A binder for this bacterial HD domain-containing protein must cover exposed nonpolar side chains along a helix while accommodating the charged and polar groups around them. Burying the former is generally favorable, but taking water from the latter carries a cost unless they find new partners.

The target sequence is: MIPETQTQSRPLSPRFAHALTYAFHLHQHQLRKGSSVPYISHLMSVAALVLEDGGNEDAAIAALLHDAIEDQGGNATRNEIRKQFGDAVLRIVDACTESDETPKPSWKERKLRAIAQLQQAEPAIQRVILADKLHNLRCIWTDWQRQGDRVWQRFNASPADILWFYRACLDAVGDRFSSPMLIELRTLLTNLENSLDNLRGCLKSIACNVKHSEIPPSPP

The starting minibinder, 65 residues long, is: SNPGEFVVDPSLSVREELEAFIEELRKRFSSMSEETYQEMKRLLDEGKFEELVRLQRSFLDKRLN

All structures and outcomes below come from computational predictions evaluated at the interface, not from measurements.

The first design changes binder Pro3 to Leu, at a loop position that only grazes target Trp141 and Gln145. The predicted grip on the target tightens, and this becomes the running best. Leu3 rests against target Gln145 and Arg146 and forms a backbone-to-backbone hydrogen bond with Gln145. Leucine may help through its longer reach and a backbone NH that proline lacks.

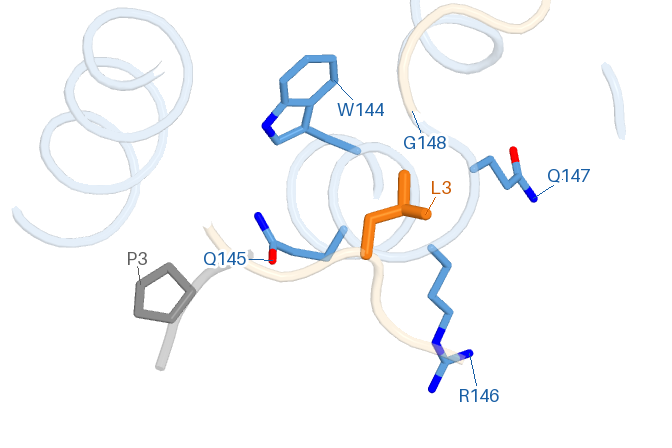
Binder Pro3 (gray) to Leu (orange) beside target Trp144 through Gly148 (blue), with the old binder laid onto the new pose. Each close-up shows one of several predicted models, with close polar atoms joined by dashes; some don't hold up in repeat predictions, and the text doesn't count them.

The next design combines Leu3 to Ala, Val14 to Ile, Phe29 to Leu and Glu50 to Gln. On the target, Leu3 touches Gln145 and Arg146; Val14 touches Asn209 and Val210; Phe29 touches Trp144, Asp149 and Leu199; and Glu50 lies against Glu214. With these substitutions, predicted affinity falls sharply. Ala3 loses the backbone hydrogen bond, although the other new residues keep their partners. The loosened loop may contribute, but no substitution can be blamed alone.

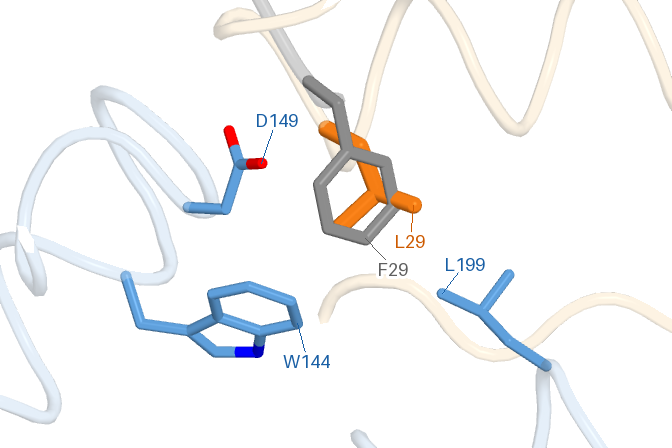
Binder Phe29 to Leu, with target Trp144, Asp149 and Leu199.

Binder Ala20 to Gln alters a position in the first helix with no steady target contact. The predicted outcome is a loss of affinity. Gln20 finds no partner either, and binder Glu17 leaves target Ile206. The contacts offer no direct explanation.

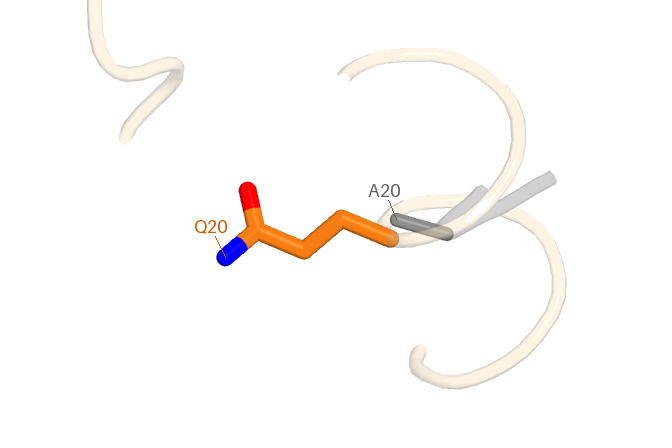
Binder Ala20 to Gln, with no target residue close enough to draw.

Glu5 to Tyr, Val14 to Ile, Phe21 to Val and Val53 to Thr come together. On the target, Glu5 meets Asn198; Val14 meets Asn209 and Val210; Phe21 spans Leu199, Leu203 and Ile206; and Val53 meets Ala207. The combination is expected to impair binding greatly. Val21 reaches only Leu203, while the other substituted positions retain their partners. Poorer coverage of the nonpolar patch is a plausible cause, though it is not isolated.

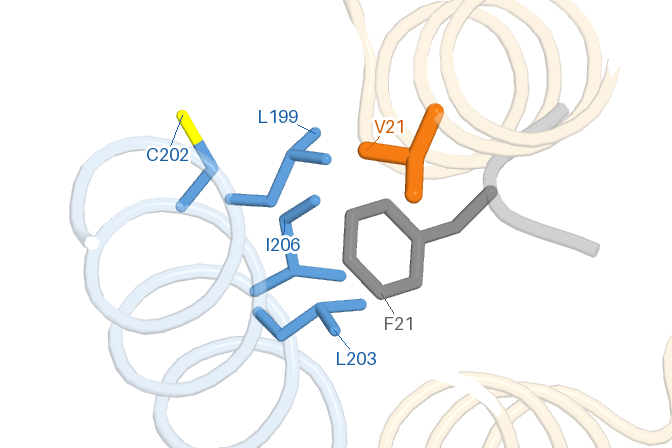
Binder Phe21 to Val, with target Leu199, Cys202, Leu203 and Ile206.

Binder Phe6 to Tyr adds a hydroxyl to a loop residue that lies against target Cys202 and hydrogen-bonds through its backbone to Asn198. As modelled, the binder underperforms the running best. Tyr6 preserves both interactions, so its own contacts do not explain the loss. Elsewhere, binder Arg28 slips off target Trp144.

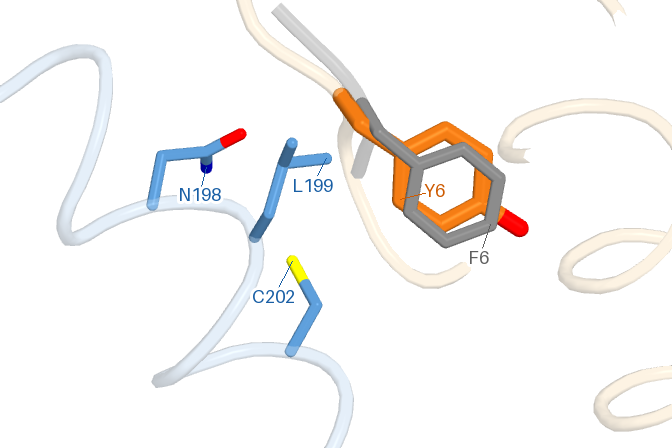
Binder Phe6 to Tyr, with target Asn198, Leu199 and Cys202.

Binder Val8 to Ser replaces a loop side chain nestled against target Cys202 and Ile206. Computed affinity is diminished relative to the running best. Ser8 makes no lasting contact, probably because it is too small and polar for this hydrophobic surface.

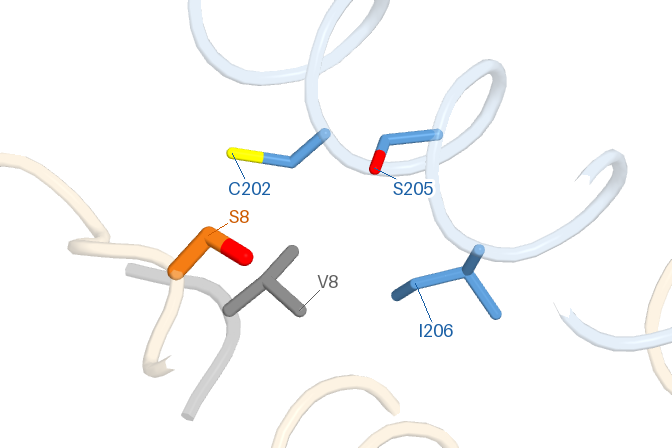
Binder Val8 to Ser, with target Cys202, Ser205 and Ile206.

The binder is next altered by Glu5 to Gln, removing the charge from a residue that touches target Asn198. Its predicted grip loosens. Gln5 has no steady partner, and hydrogen bonds from binder Leu3 to target Gln145 and from the binder Ser30 side chain to target Asp149 disappear. A shift in how the loops sit may be responsible.

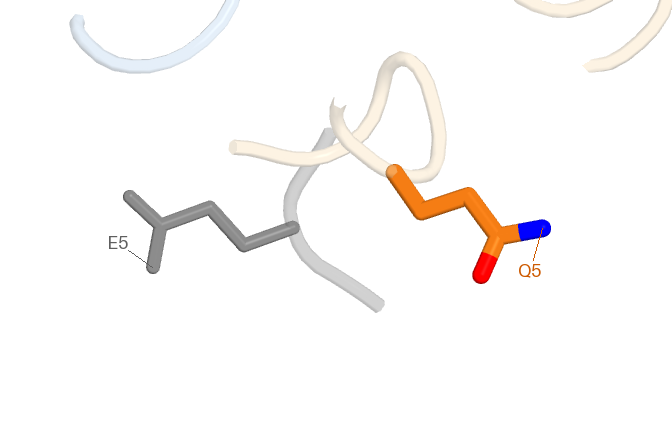
Binder Glu5 to Gln, with the old binder laid onto the new pose and no target residue close enough to draw.

Binder Arg28 to Met affects a first-helix residue that leans on target Trp144, hydrogen-bonds to its backbone, and pairs backbone to backbone with target Asp149. With this substitution, modelled affinity falls. Met28 keeps the packing and the Asp149 bond but loses the hydrogen bond to Trp144, and binder Leu3 and Glu5 also lose contacts. Arginine's polar tip therefore seems useful here.

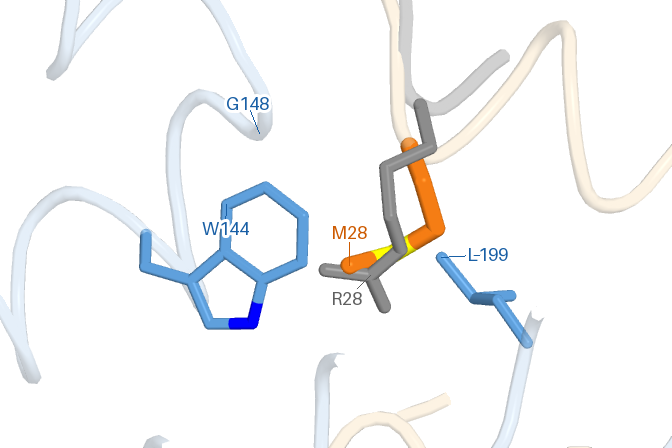
Binder Arg28 to Met, with target Trp144, Gly148 and Leu199.

Another design joins Ser1 to Lys, Glu5 to Gln, Val14 to Glu and Arg57 to His. Ser1 and Arg57 scarcely reach the target, whereas Glu5 touches target Asn198 and Val14 covers Asn209 and Val210. The prediction is a loss of affinity. Lys1 remains peripheral, Gln5 hydrogen-bonds to Asn198, His57 meets target Leu203, and Glu14 trades its packing for a hydrogen bond to target Ser213. Losing the packing on Val210 may outweigh the gains, but the effects cannot be separated.

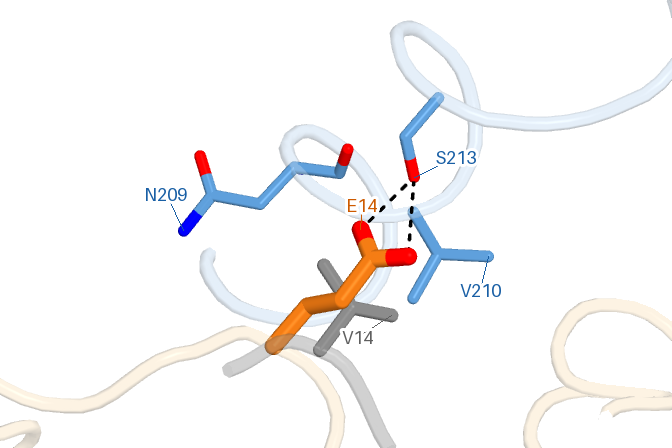
Binder Val14 to Glu, with target Asn209, Val210 and Ser213.

Binder Phe29 to Ile removes the ring lying against target Trp144, Asp149 and Leu199. This is predicted to impair binding severely. Ile29 retains only Asp149, and neighboring Arg28 stops packing against Trp144. Since leucine here also belongs to a much poorer design despite keeping its partners, the ring's size and flat shape may matter beyond simple hydrophobicity.

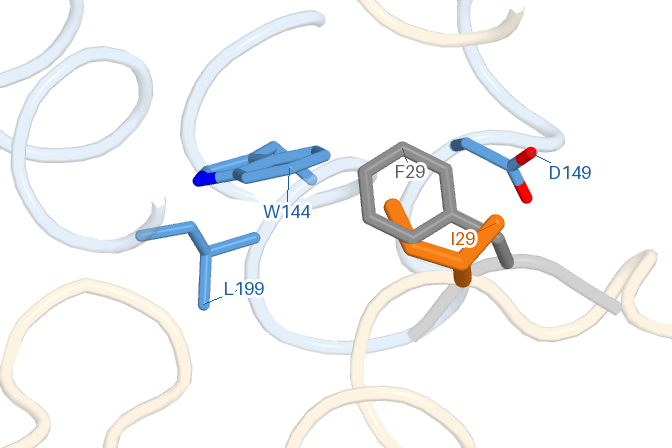
Binder Phe29 to Ile, with target Trp144, Asp149 and Leu199.

The running best still carries only Pro3 to Leu. Ser30 to Pro now replaces a binder loop residue that hydrogen-bonds to target Asp149 and Arg150. In the computed comparison, this binder outperforms the running best and replaces it. Pro30 gives up those bonds and rests against Arg150, while binder Arg63 gains a salt bridge to Asp149. Proline may steady the loop in a suitable shape, with Arg63 compensating the carboxylate.

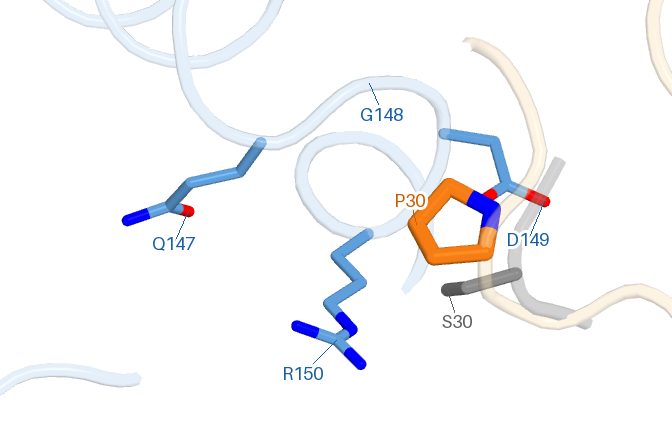
Binder Ser30 to Pro, with target Gln147 through Arg150.

Phe6 to Tyr returns on this new background, where binder Phe6 still contacts target Asn198 and Cys202. Predicted affinity is roughly retained, and the substitution is not kept. Tyr6 makes the same contacts, suggesting that the hydroxyl adds nothing useful in either background.

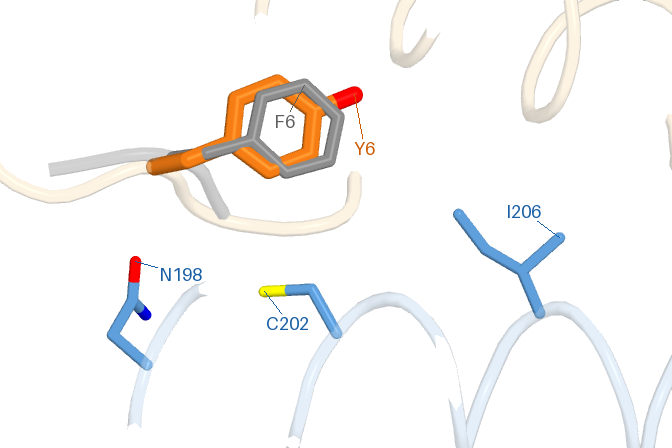
Binder Phe6 to Tyr, with target Asn198, Cys202 and Ile206.

The binder is then altered by Arg57 to Lys, at a third-helix position that merely brushes target Leu203 and Lys204. Its modelled grip stays about as it was, and the running best stands. Lys57 only skims Leu203, so the exchange of positive side chains probably matters little.

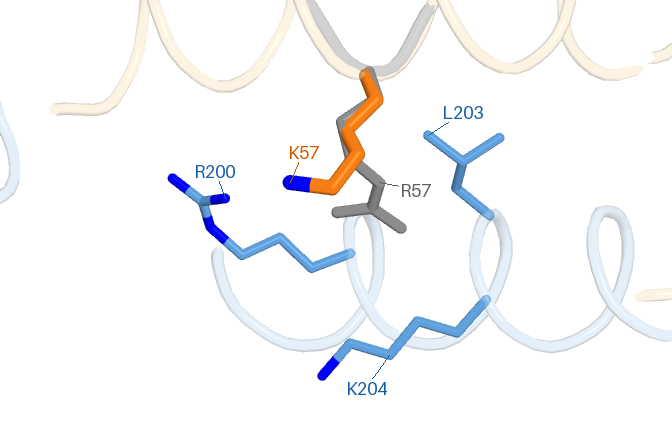
Binder Arg57 to Lys, with target Arg200, Leu203 and Lys204.

A further design combines Glu5 to Leu, Pro10 to Gln, Glu17 to Gln and Arg57 to Lys. Glu5 hydrogen-bonds to target Asn198 and Glu17 to target Asn209, while Pro10 and Arg57 make only glancing contact. With these substitutions, predicted affinity rises, and all are carried forward. Leu5 lies against target Ser195 and Asn198, Gln10 hydrogen-bonds to target Ser205 and Asn209, and Gln17 keeps its bond while adding contact with target Ile206. Lys57, about neutral alone, remains peripheral. Neutral amides plausibly suit this polar rim, but credit belongs to the set.

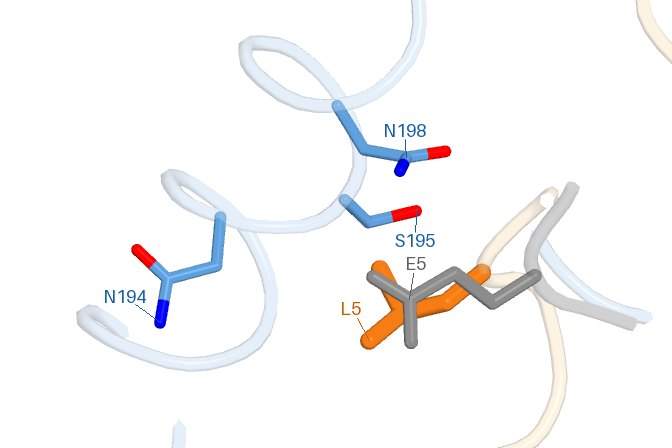
Binder Glu5 to Leu, with target Asn194, Ser195 and Asn198.

Binder Glu50 to Arg reverses a third-helix charge that sits near the likewise negative target Glu214. The predicted outcome is essentially no change in affinity, so Glu50 stays. Arg50 does form a salt bridge with Glu214, but the costs of shedding water and ordering a long side chain may cancel the benefit.

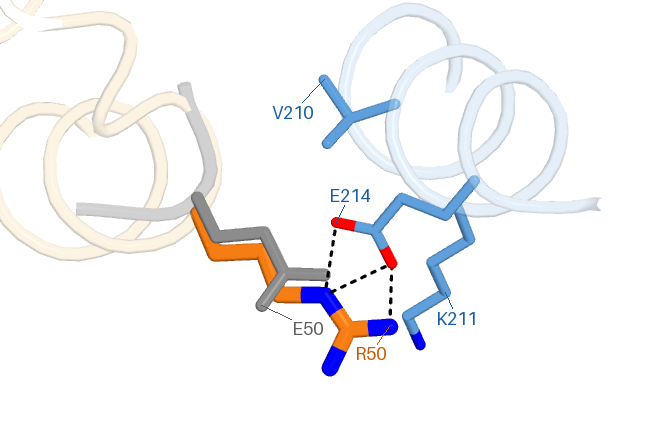
Binder Glu50 to Arg, with target Val210, Lys211 and Glu214.

The overall best design carries Pro3 to Leu, Glu5 to Leu, Pro10 to Gln, Glu17 to Gln, Ser30 to Pro and Arg57 to Lys. It is predicted to bind far better than the starting design, with a confidently modelled interface.

Its sequence is: SNLGLFVVDQSLSVREQLEAFIEELRKRFPSMSEETYQEMKRLLDEGKFEELVRLQKSFLDKRLN

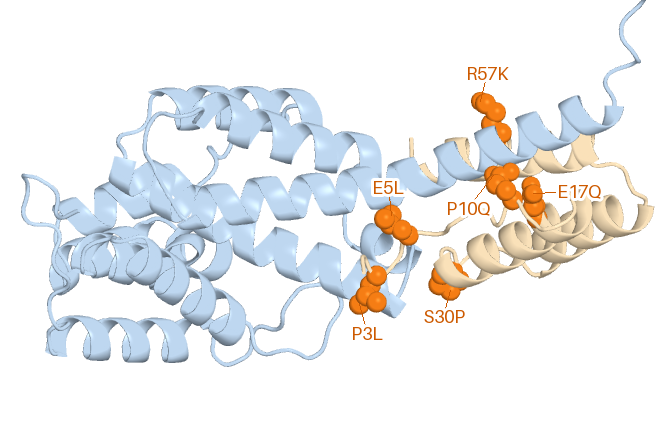
The final complex, with the target pale blue, the binder pale orange and the side chains that differ from the start as orange spheres.

For this target, the predictions favor hydrophobic coverage of Leu199, Cys202, Leu203, Ile206 and Val210. The binder supplies it with aromatic rings at positions 6, 21, 29 and 49 and aliphatic side chains at 8, 14, 18, 53 and 60. Around target Trp144 through Arg150, they favor binder Arg28 and Pro30, supported by the Arg63 salt bridge. Leucine is also preferred at binder position 3, although its early contacts do not persist in the final model. Binder Leu5, Gln10 and Gln17 are favored as a group along the polar rim, while the untested Asp61 pairs with target Arg200.

The predictions argue against shrinking the central rings, putting polar side chains on the nonpolar patch, or removing the polar tip of binder Arg28. An added hydrogen bond or salt bridge does not by itself ensure better predicted binding.